Client: A phenylalanine on one of the target's helices lies among aliphatic side chains, right beside an aspartate. What protein is this, and what faces it?

Consultant: The target is a pentatricopeptide repeat-containing protein, At4g38010-like, from rosids, possibly just one domain of it. Facing it is a helical minibinder of 65 residues. Every structure and every effect on binding we discuss comes from computation, with no experiment behind it.

Client: Here is the target sequence: MFVRDVVSWTIMIAGLGQSNHPKESLELFSKILTLGISPDGIIVTTVLSACASLGTLGFGTRVHEYIDQRGIKWDIHIGTAIVDMYAKCGCIEMALQIFNNMPQRNTFTWNALLCGLALHGIVQEALKFFDVMIISDVKPKEY

And here is the starting binder: SREQRRQIVATARNLLEILFERRAEADDIDQLLDRIEAFAERHNDEGLMRYVRRKRRRLERRMAQ

Computed backbone of the complex, before any changes:
Amino acid sequence: MFVRDVVSWTIMIAGLGQSNHPKESLELFSKILTLGISPDGIIVTTVLSACASLGTLGFGTRVHEYIDQRGIKWDIHIGTAIVDMYAKCGCIEMALQIFNNMPQRNTFTWNALLCGLALHGIVQEALKFFDVMIISDVKPKEY
Amino acid sequence: SREQRRQIVATARNLLEILFERRAEADDIDQLLDRIEAFAERHNDEGLMRYVRRKRRRLERRMAQ
């Protein structure tokens, strides 16, 4: 017997994410797709965070492709989760591409990029983006 | 804004700790500390200035090993 409603699956996957069971989150996501259930934004961001934690670039890339193929609406949370996944998995070029194309960025977005760069030893680039973040705080009135 | 400054400080602390934990070169850590210090001076943030001084002492102790 399986549960068909997306809310029940969201609760289960979020619970696995909060209790640090990232492998189980990925397994459950695969099951949701097999059952034909359309994951919501919370499910996809939780799974992307699990991919970042596990370093599973292949799975994370497939989740990113799924989001685009299914037309799931990008918001700042999904964009940040994708940046975080690519950065933590060491795919810095893609993380930067997503980061630069986001219309808005928050605290978690900047933290995800910078910390990912530092974690993978790309320190001078992290310092460069830190400078950009500082300038954004004191940005002159330019259009 | 005040919220943006808090965001910058939080990210700066996370980044610095990562550099220490991964044993980044002392020059790289100094470069980040210089940036955090300049930011603290610009905003008259005494707490952040004390944080920078504490972390420079941490770096000095590491280099003395």

How do they meet?

Consultant: That phenylalanine is the target's Phe130. The binder's first helix runs from target Thr107 and Asn111 toward Leu119, with binder Ala12 against Phe130. Its second helix covers the target from Val123 to Ile134, and binder Arg35 forms a salt bridge with target Asp131. All substitutions are in the binder, and each round is compared with the running best, initially this design.

Client: What happens with A12D/L32G/F39V?

Consultant: It scores far below the start, and no reliable complex emerges. Binder Ala12 and Leu32 originally rest against target Phe130, and Phe39 against target Ile134. A charge beside the ring and smaller neighbours plausibly spoil this hydrophobic patch, though the blame cannot be divided.

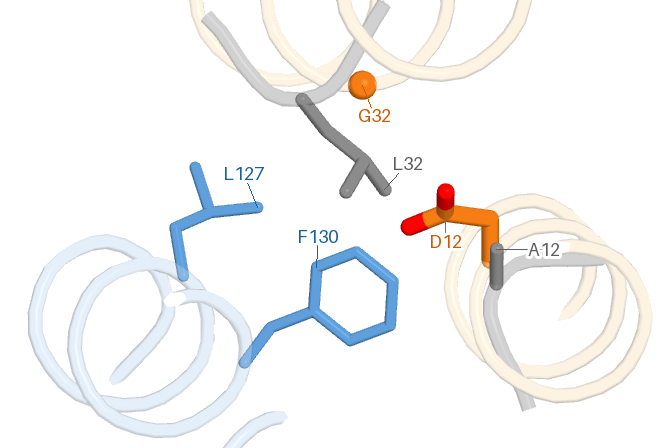
A12D and L32G are shown near target Leu127 and Phe130, with old side chains gray, new ones orange and target residues blue. Only one of the repeated predictions is pictured each time, with dashes for its possible hydrogen bonds; the text counts only contacts that most of the models share.

Client: And T11K/R22K/Q31L?

Consultant: These are expected to hurt badly, and the binder's placement becomes uncertain. Lys11 would bring a long, charged side chain to where threonine meets target Leu114 and Met133. The hydrogen bonds from binder Arg22 to the backbone of target Leu119, and from Gln31 to target Gln124, are also at stake.

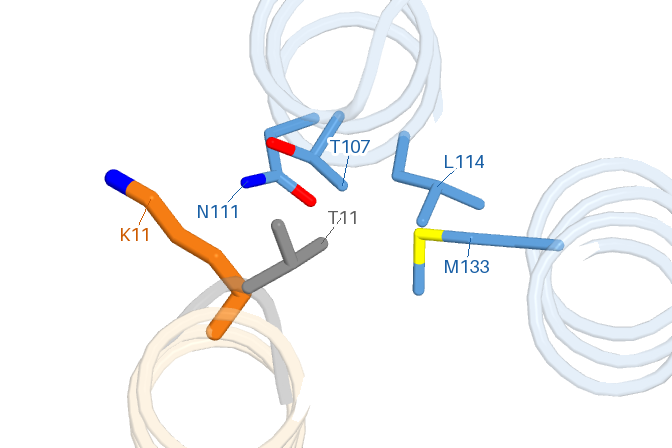
T11K is shown with target Thr107, Asn111, Leu114 and Met133.

Client: How does I8V/Q31S/R35K fare?

Consultant: It scores about level, so the start stays. Binder Lys35 reproduces arginine's contacts, including the salt bridge to target Asp131. Val8 no longer reaches target Ile134, Ser31 gives up the hydrogen bond to target Gln124, and binder Gln7 loses its bond to Thr107. Those contacts appear dispensable here.

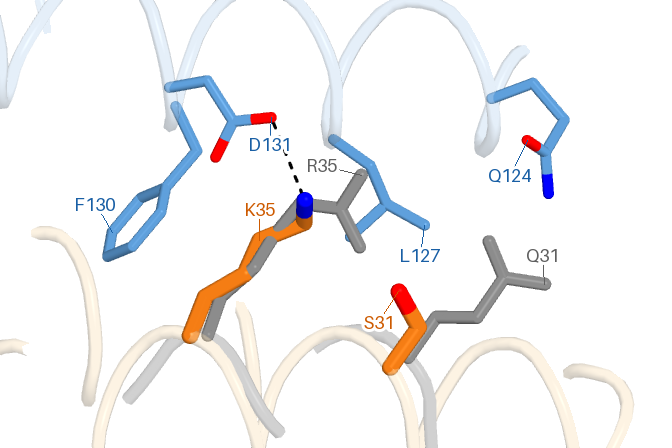
R35K and Q31S appear beside target Gln124, Leu127, Phe130 and Asp131.

Client: What about S1N/A12Y/Q31S?

Consultant: The trio scores far below the running best. Binder Tyr12 still touches target Phe130, but Leu32 loses that ring, Thr11 shifts from target Met133 toward it, and Asn14 loses its hydrogen bond to target Asn111. Since Ser31 was tolerated before and position 1 hardly engages, crowding by tyrosine is the likeliest explanation.

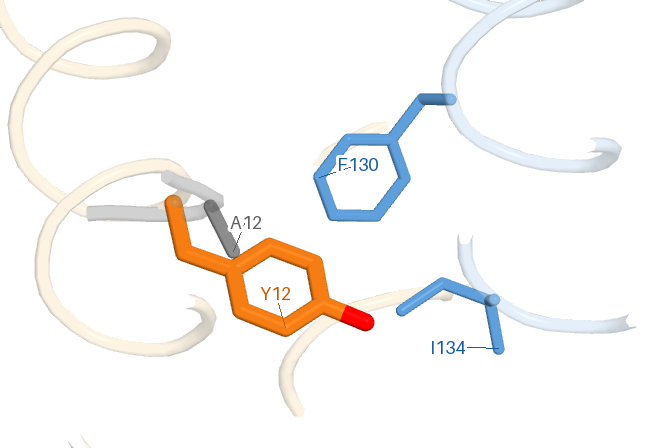
A12Y is drawn with target Phe130 and Ile134.

Client: What comes of Q7H/N14D/L32V?

Consultant: Little change is predicted, and nothing is kept. Binder His7 and Asp14 preserve the hydrogen bonds to target Thr107 and Asn111, as suitably polar replacements can. The shorter Val32 keeps target Leu127 but loses Phe130, which binder Ile8 now reaches, perhaps in compensation.

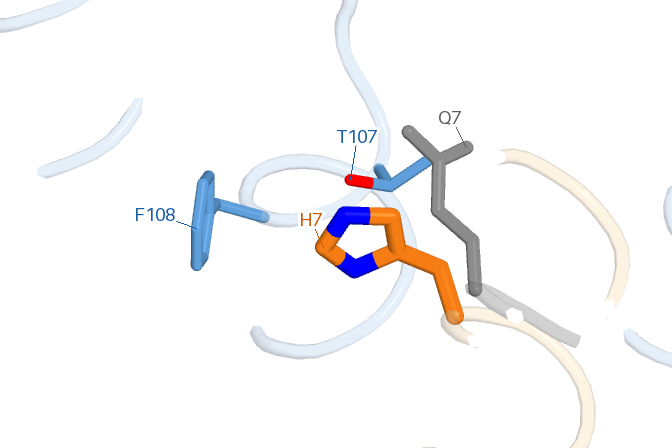
Q7H is shown beside target Thr107 and Phe108.

Client: Suppose the substitutions are S1E/A12R/F39L?

Consultant: They are expected to hurt severely, leaving no dependable model of the complex. Arginine is long and charged for the spot where binder Ala12 meets target Phe130, and Leu39 removes the ring that lay against target Ile134. Position 12 may simply lack room, although it never changes alone.

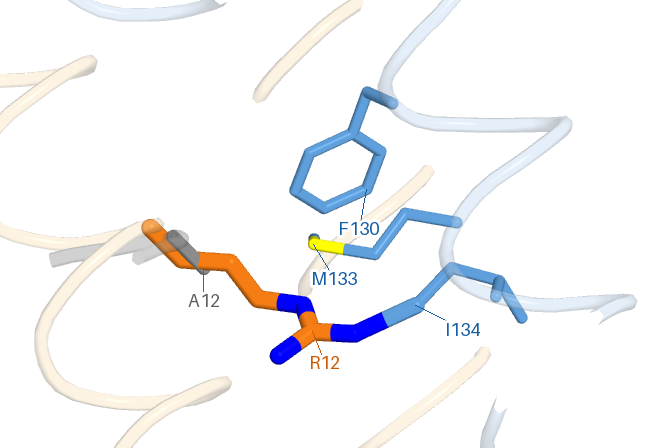
A12R appears with target Phe130, Met133 and Ile134.

Client: Where does N14Y/D28G/R35Q land?

Consultant: Plainly below the running best. Binder Tyr14 trades the hydrogen bond to target Asn111 for contact with Cys115, and Gly28 has no side chain to bond with target Gln124. Gln35 finds the backbone of target Leu127 but cannot form the Asp131 salt bridge. New contacts with Phe130 seem not to repay these polar losses.

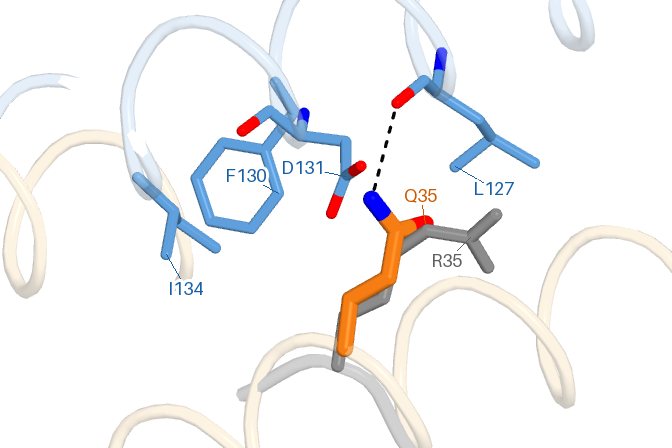
R35Q is drawn among target Leu127, Phe130, Asp131 and Ile134.

Client: And A12D/L15I/R35V?

Consultant: That scores far below the start, with no trustworthy arrangement of the two chains. Binder Asp12 again puts a charge by target Phe130, while Val35 cannot pair with Asp131. Either could account for it, so we learn little about isoleucine replacing the loosely engaged Leu15.

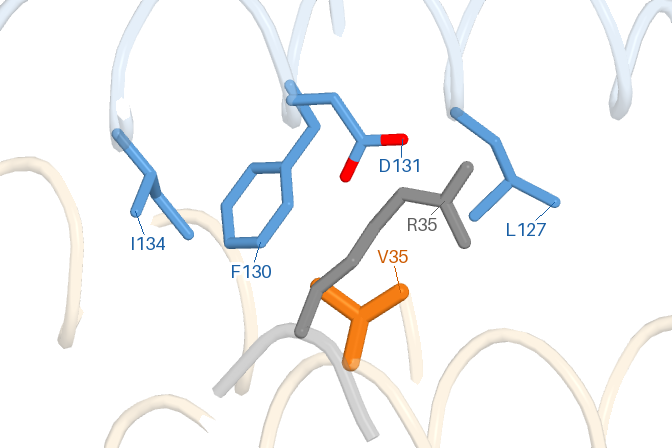
R35V is shown facing target Leu127, Phe130, Asp131 and Ile134.

Client: What does T11V/L15M/M63A do?

Consultant: It scores above the start and becomes the running best, with all three substitutions carried forward. Binder Leu15 only grazed target Leu114, Ala126 and Phe130, whereas the flexible Met15 settles against them. Val11 replaces a hydroxyl with a methyl, retaining target Leu114 and Met133 and adding Asn111. Binder Leu19 gains target Ala118, though Gln31 loses its bond to Gln124. Position 63 stays off the interface, so closer hydrophobic packing at 11 and 15 is the probable cause.

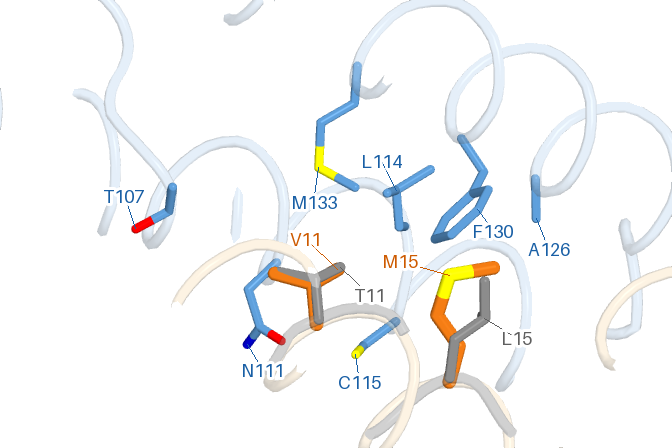
T11V and L15M appear with target residues including Asn111, Leu114, Ala126, Phe130 and Met133.

Client: From there, what about R22M/Q31H/R35V?

Consultant: Expect it to hurt a great deal. Binder Met22 moves to target Val123, abandoning arginine's hydrogen bond to the Leu119 backbone. Val35 keeps Phe130 but loses Leu127 and the Asp131 salt bridge. His31 touches Leu127 just as glutamine does, which points toward the two lost arginines.

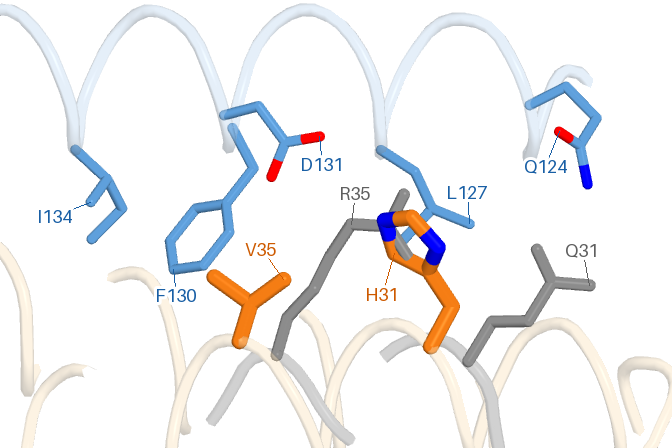
R35V and Q31H are shown with target Gln124, Leu127, Phe130, Asp131 and Ile134.

Client: How about I8R/I18G/L19I?

Consultant: This scores far below the running best. Binder Ile18 covers target Cys115, Ala118 and Leu119, while Gly18 merely brushes Ala118 and, being glycine, may weaken the helix. Ile19 keeps leucine's partners, and Arg8 even adds a hydrogen bond to the backbone of target Met133. The uncovered patch is the leading suspect.

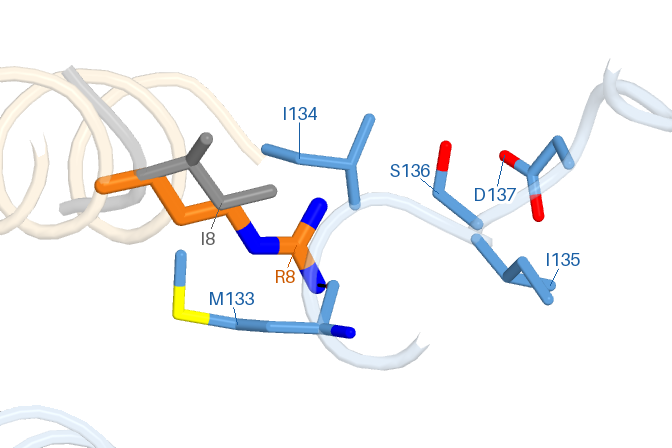
I8R is drawn beside the target stretch from Met133 to Asp137.

Client: What is the result of S1A/D28N/R42I?

Consultant: It scores much the same, and the running best stands. Binder Asn28 keeps aspartate's contact with target Val123 and its hydrogen bond to Gln124, suggesting that the charge is unnecessary. Gln31 regains its own bond to Gln124 without evident benefit. Neither Ala1 nor Ile42 holds on to the target.

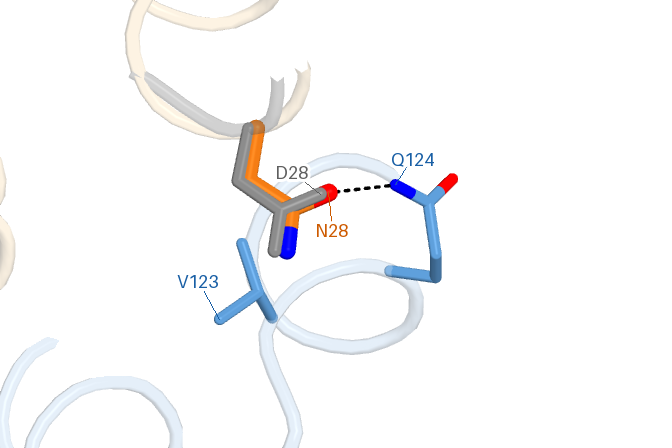
D28N appears next to target Val123 and Gln124.

Client: And R5N/N14V/M15Y?

Consultant: The design falls far below the running best. Binder Val14 cannot hydrogen-bond to target Asn111, and Val11 loses that residue too. Tyr15 bonds to the backbone of target Val123 and Leu127 but leaves Leu114, while binder Leu19 comes off Ala118. Asn5 only skims target Asp137. The bulky ring may displace the helix, but the lost Asn111 bond could matter as much.

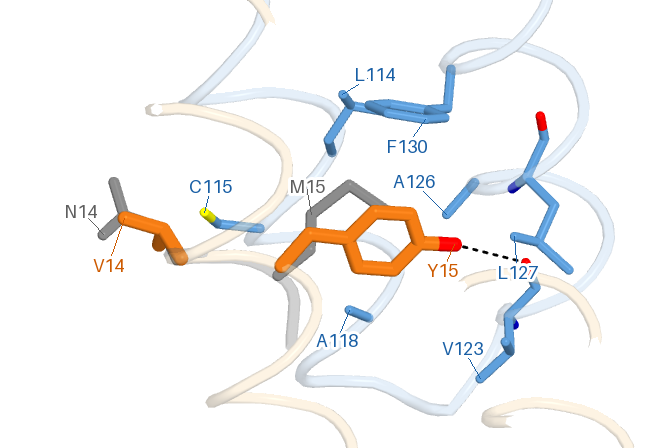
M15Y and N14V are shown with target residues including Leu114, Val123, Ala126, Leu127 and Phe130.

Client: What follows from R5Y/M15A/I18N?

Consultant: They are predicted to hurt heavily. Binder Ala15 is too short for methionine's partners, target Leu114, Ala126 and Phe130. Asn18 exchanges isoleucine's nonpolar coverage for a hydrogen bond to the backbone of target Cys115, and binder Leu19 and Asp28 lose contacts as well. With Tyr5 hardly involved, a hollowed-out hydrophobic centre is the natural reading.

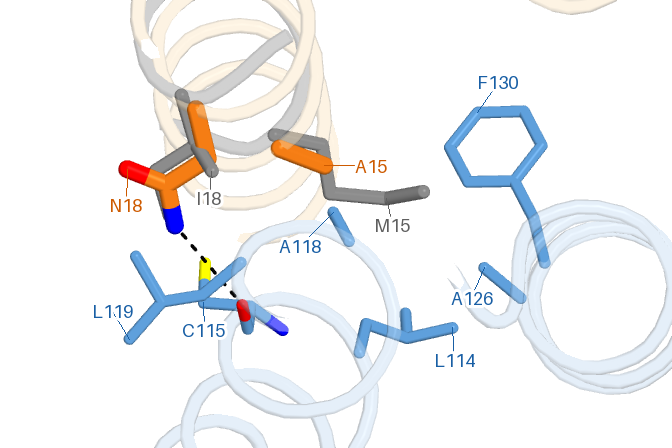
I18N and M15A appear with target Leu114, Cys115, Ala118, Leu119, Ala126 and Phe130.

Client: How does R5N/Q7S/I8T compare?

Consultant: It roughly ties and is not adopted. Binder Ser7 still touches target Thr107 without the hydrogen bond, Thr8 has only a light touch on target Met133 and Ile134, and Asn5 makes no lasting contact. This end of the helix seems to tolerate smaller side chains.

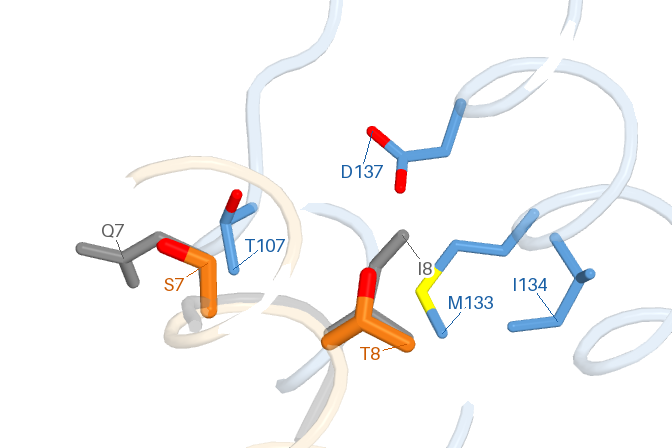
I8T and Q7S are drawn with target Thr107, Met133, Ile134 and Asp137.

Client: What about I8L/I18W/R22T?

Consultant: That combination scores far below the running best. Binder Thr22 is out of reach of the target, so the bond to the Leu119 backbone goes. Trp18 keeps target Cys115 and Leu119 but loses Ala118, perhaps through its bulk. Leu8 adds target Phe130, while binder Phe39 loses Ile134. Several causes remain possible.

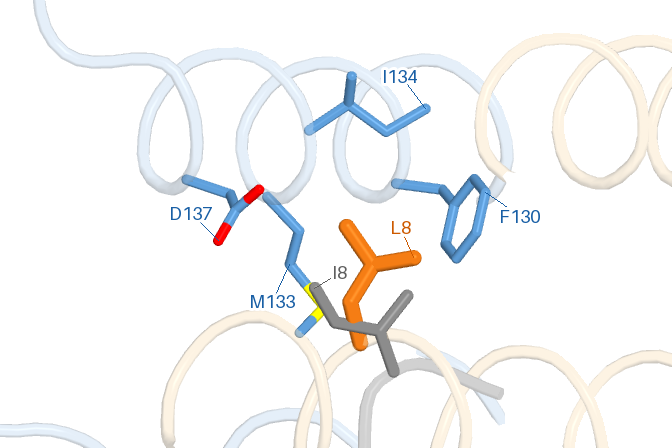
I8L is shown near target Phe130, Met133, Ile134 and Asp137.

Client: And S1T/I18F/D28N?

Consultant: It is expected to hurt, clearly though less drastically. Binder Phe18 meets the same target residues as isoleucine, but Val11 slides from target Asn111 and Leu114 toward Thr107, and Met15 loses Phe130. Asn28 was tolerated earlier and Thr1 is peripheral, so the ring probably nudges the helix out of position.

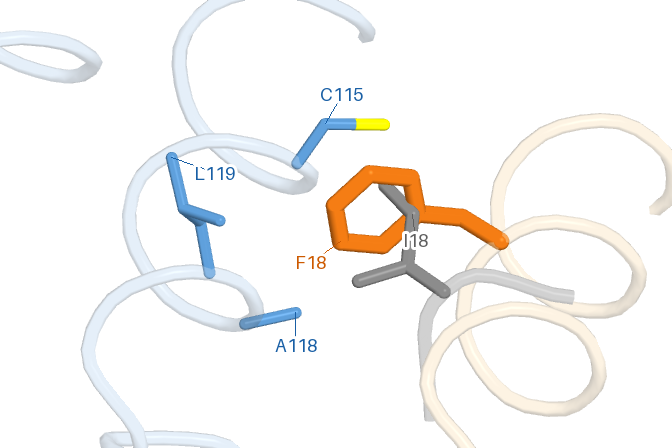
I18F appears against target Cys115, Ala118 and Leu119.

Client: What happens with Q4L/Q7E/F39Y?

Consultant: It scores above the running best and replaces it, keeping all three substitutions. Binder Glu7 retains glutamine's hydrogen bond to target Thr107, adds contact with Pro140 and Lys141, and bonds to the Lys141 backbone. A carboxylate is well suited to accepting such a bond. Leu4 lightly brushes the same loop, and Tyr39 meets target Ile134 as phenylalanine did. Binder Ile8 loses Met133 and Ile134, and Val11 loses Leu114. The new hold on the loop may outweigh those losses, but no substitution is isolated.

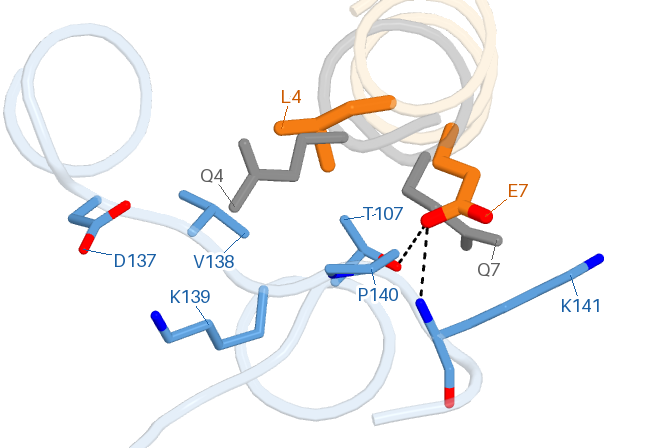
Q7E and Q4L are shown with target Thr107 and the stretch from Asp137 to Lys141.

Client: Which design is best overall?

Consultant: That one, carrying Q4L/Q7E/T11V/L15M/F39Y/M63A. It scores above the start, and its interface is predicted with confidence.

Its sequence is: SRELRREIVAVARNMLEILFERRAEADDIDQLLDRIEAYAERHNDEGLMRYVRRKRRRLERRAAQ

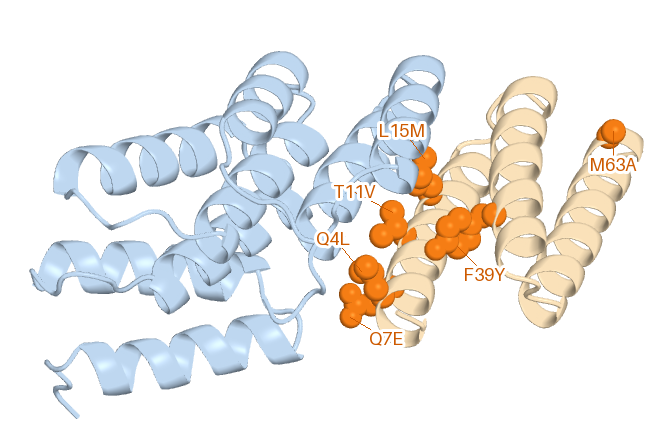
The final complex has the target in pale blue, the binder in pale orange and side chains that differ from the start as orange spheres.

Client: So what does this target want from a binder?

Consultant: The predictions favor a closely fitted hydrophobic centre, with the caveat that substitutions always came in groups. That means binder Ala12 against target Phe130, Met15 reaching Leu114, Ala126 and Phe130, and Ile18 over Cys115, Ala118 and Leu119. Val11, Leu19 and Leu32 support it, and an aromatic residue at binder position 39 covers target Ile134.

Around that centre they favor specific polar partners: binder Glu7 for target Thr107 and the Lys141 backbone, asparagine or aspartate at 14 for Asn111 and at 28 for Gln124, Arg22 for the Leu119 backbone, and arginine or lysine at 35 for Asp131. Binder positions 8 and 31 can accept smaller residues.

The predictions argue against charge or bulk at 12, rings or much smaller side chains at 15 and 18, replacing Arg22, and giving up the hydrogen bond at 14 or the positive charge at 35.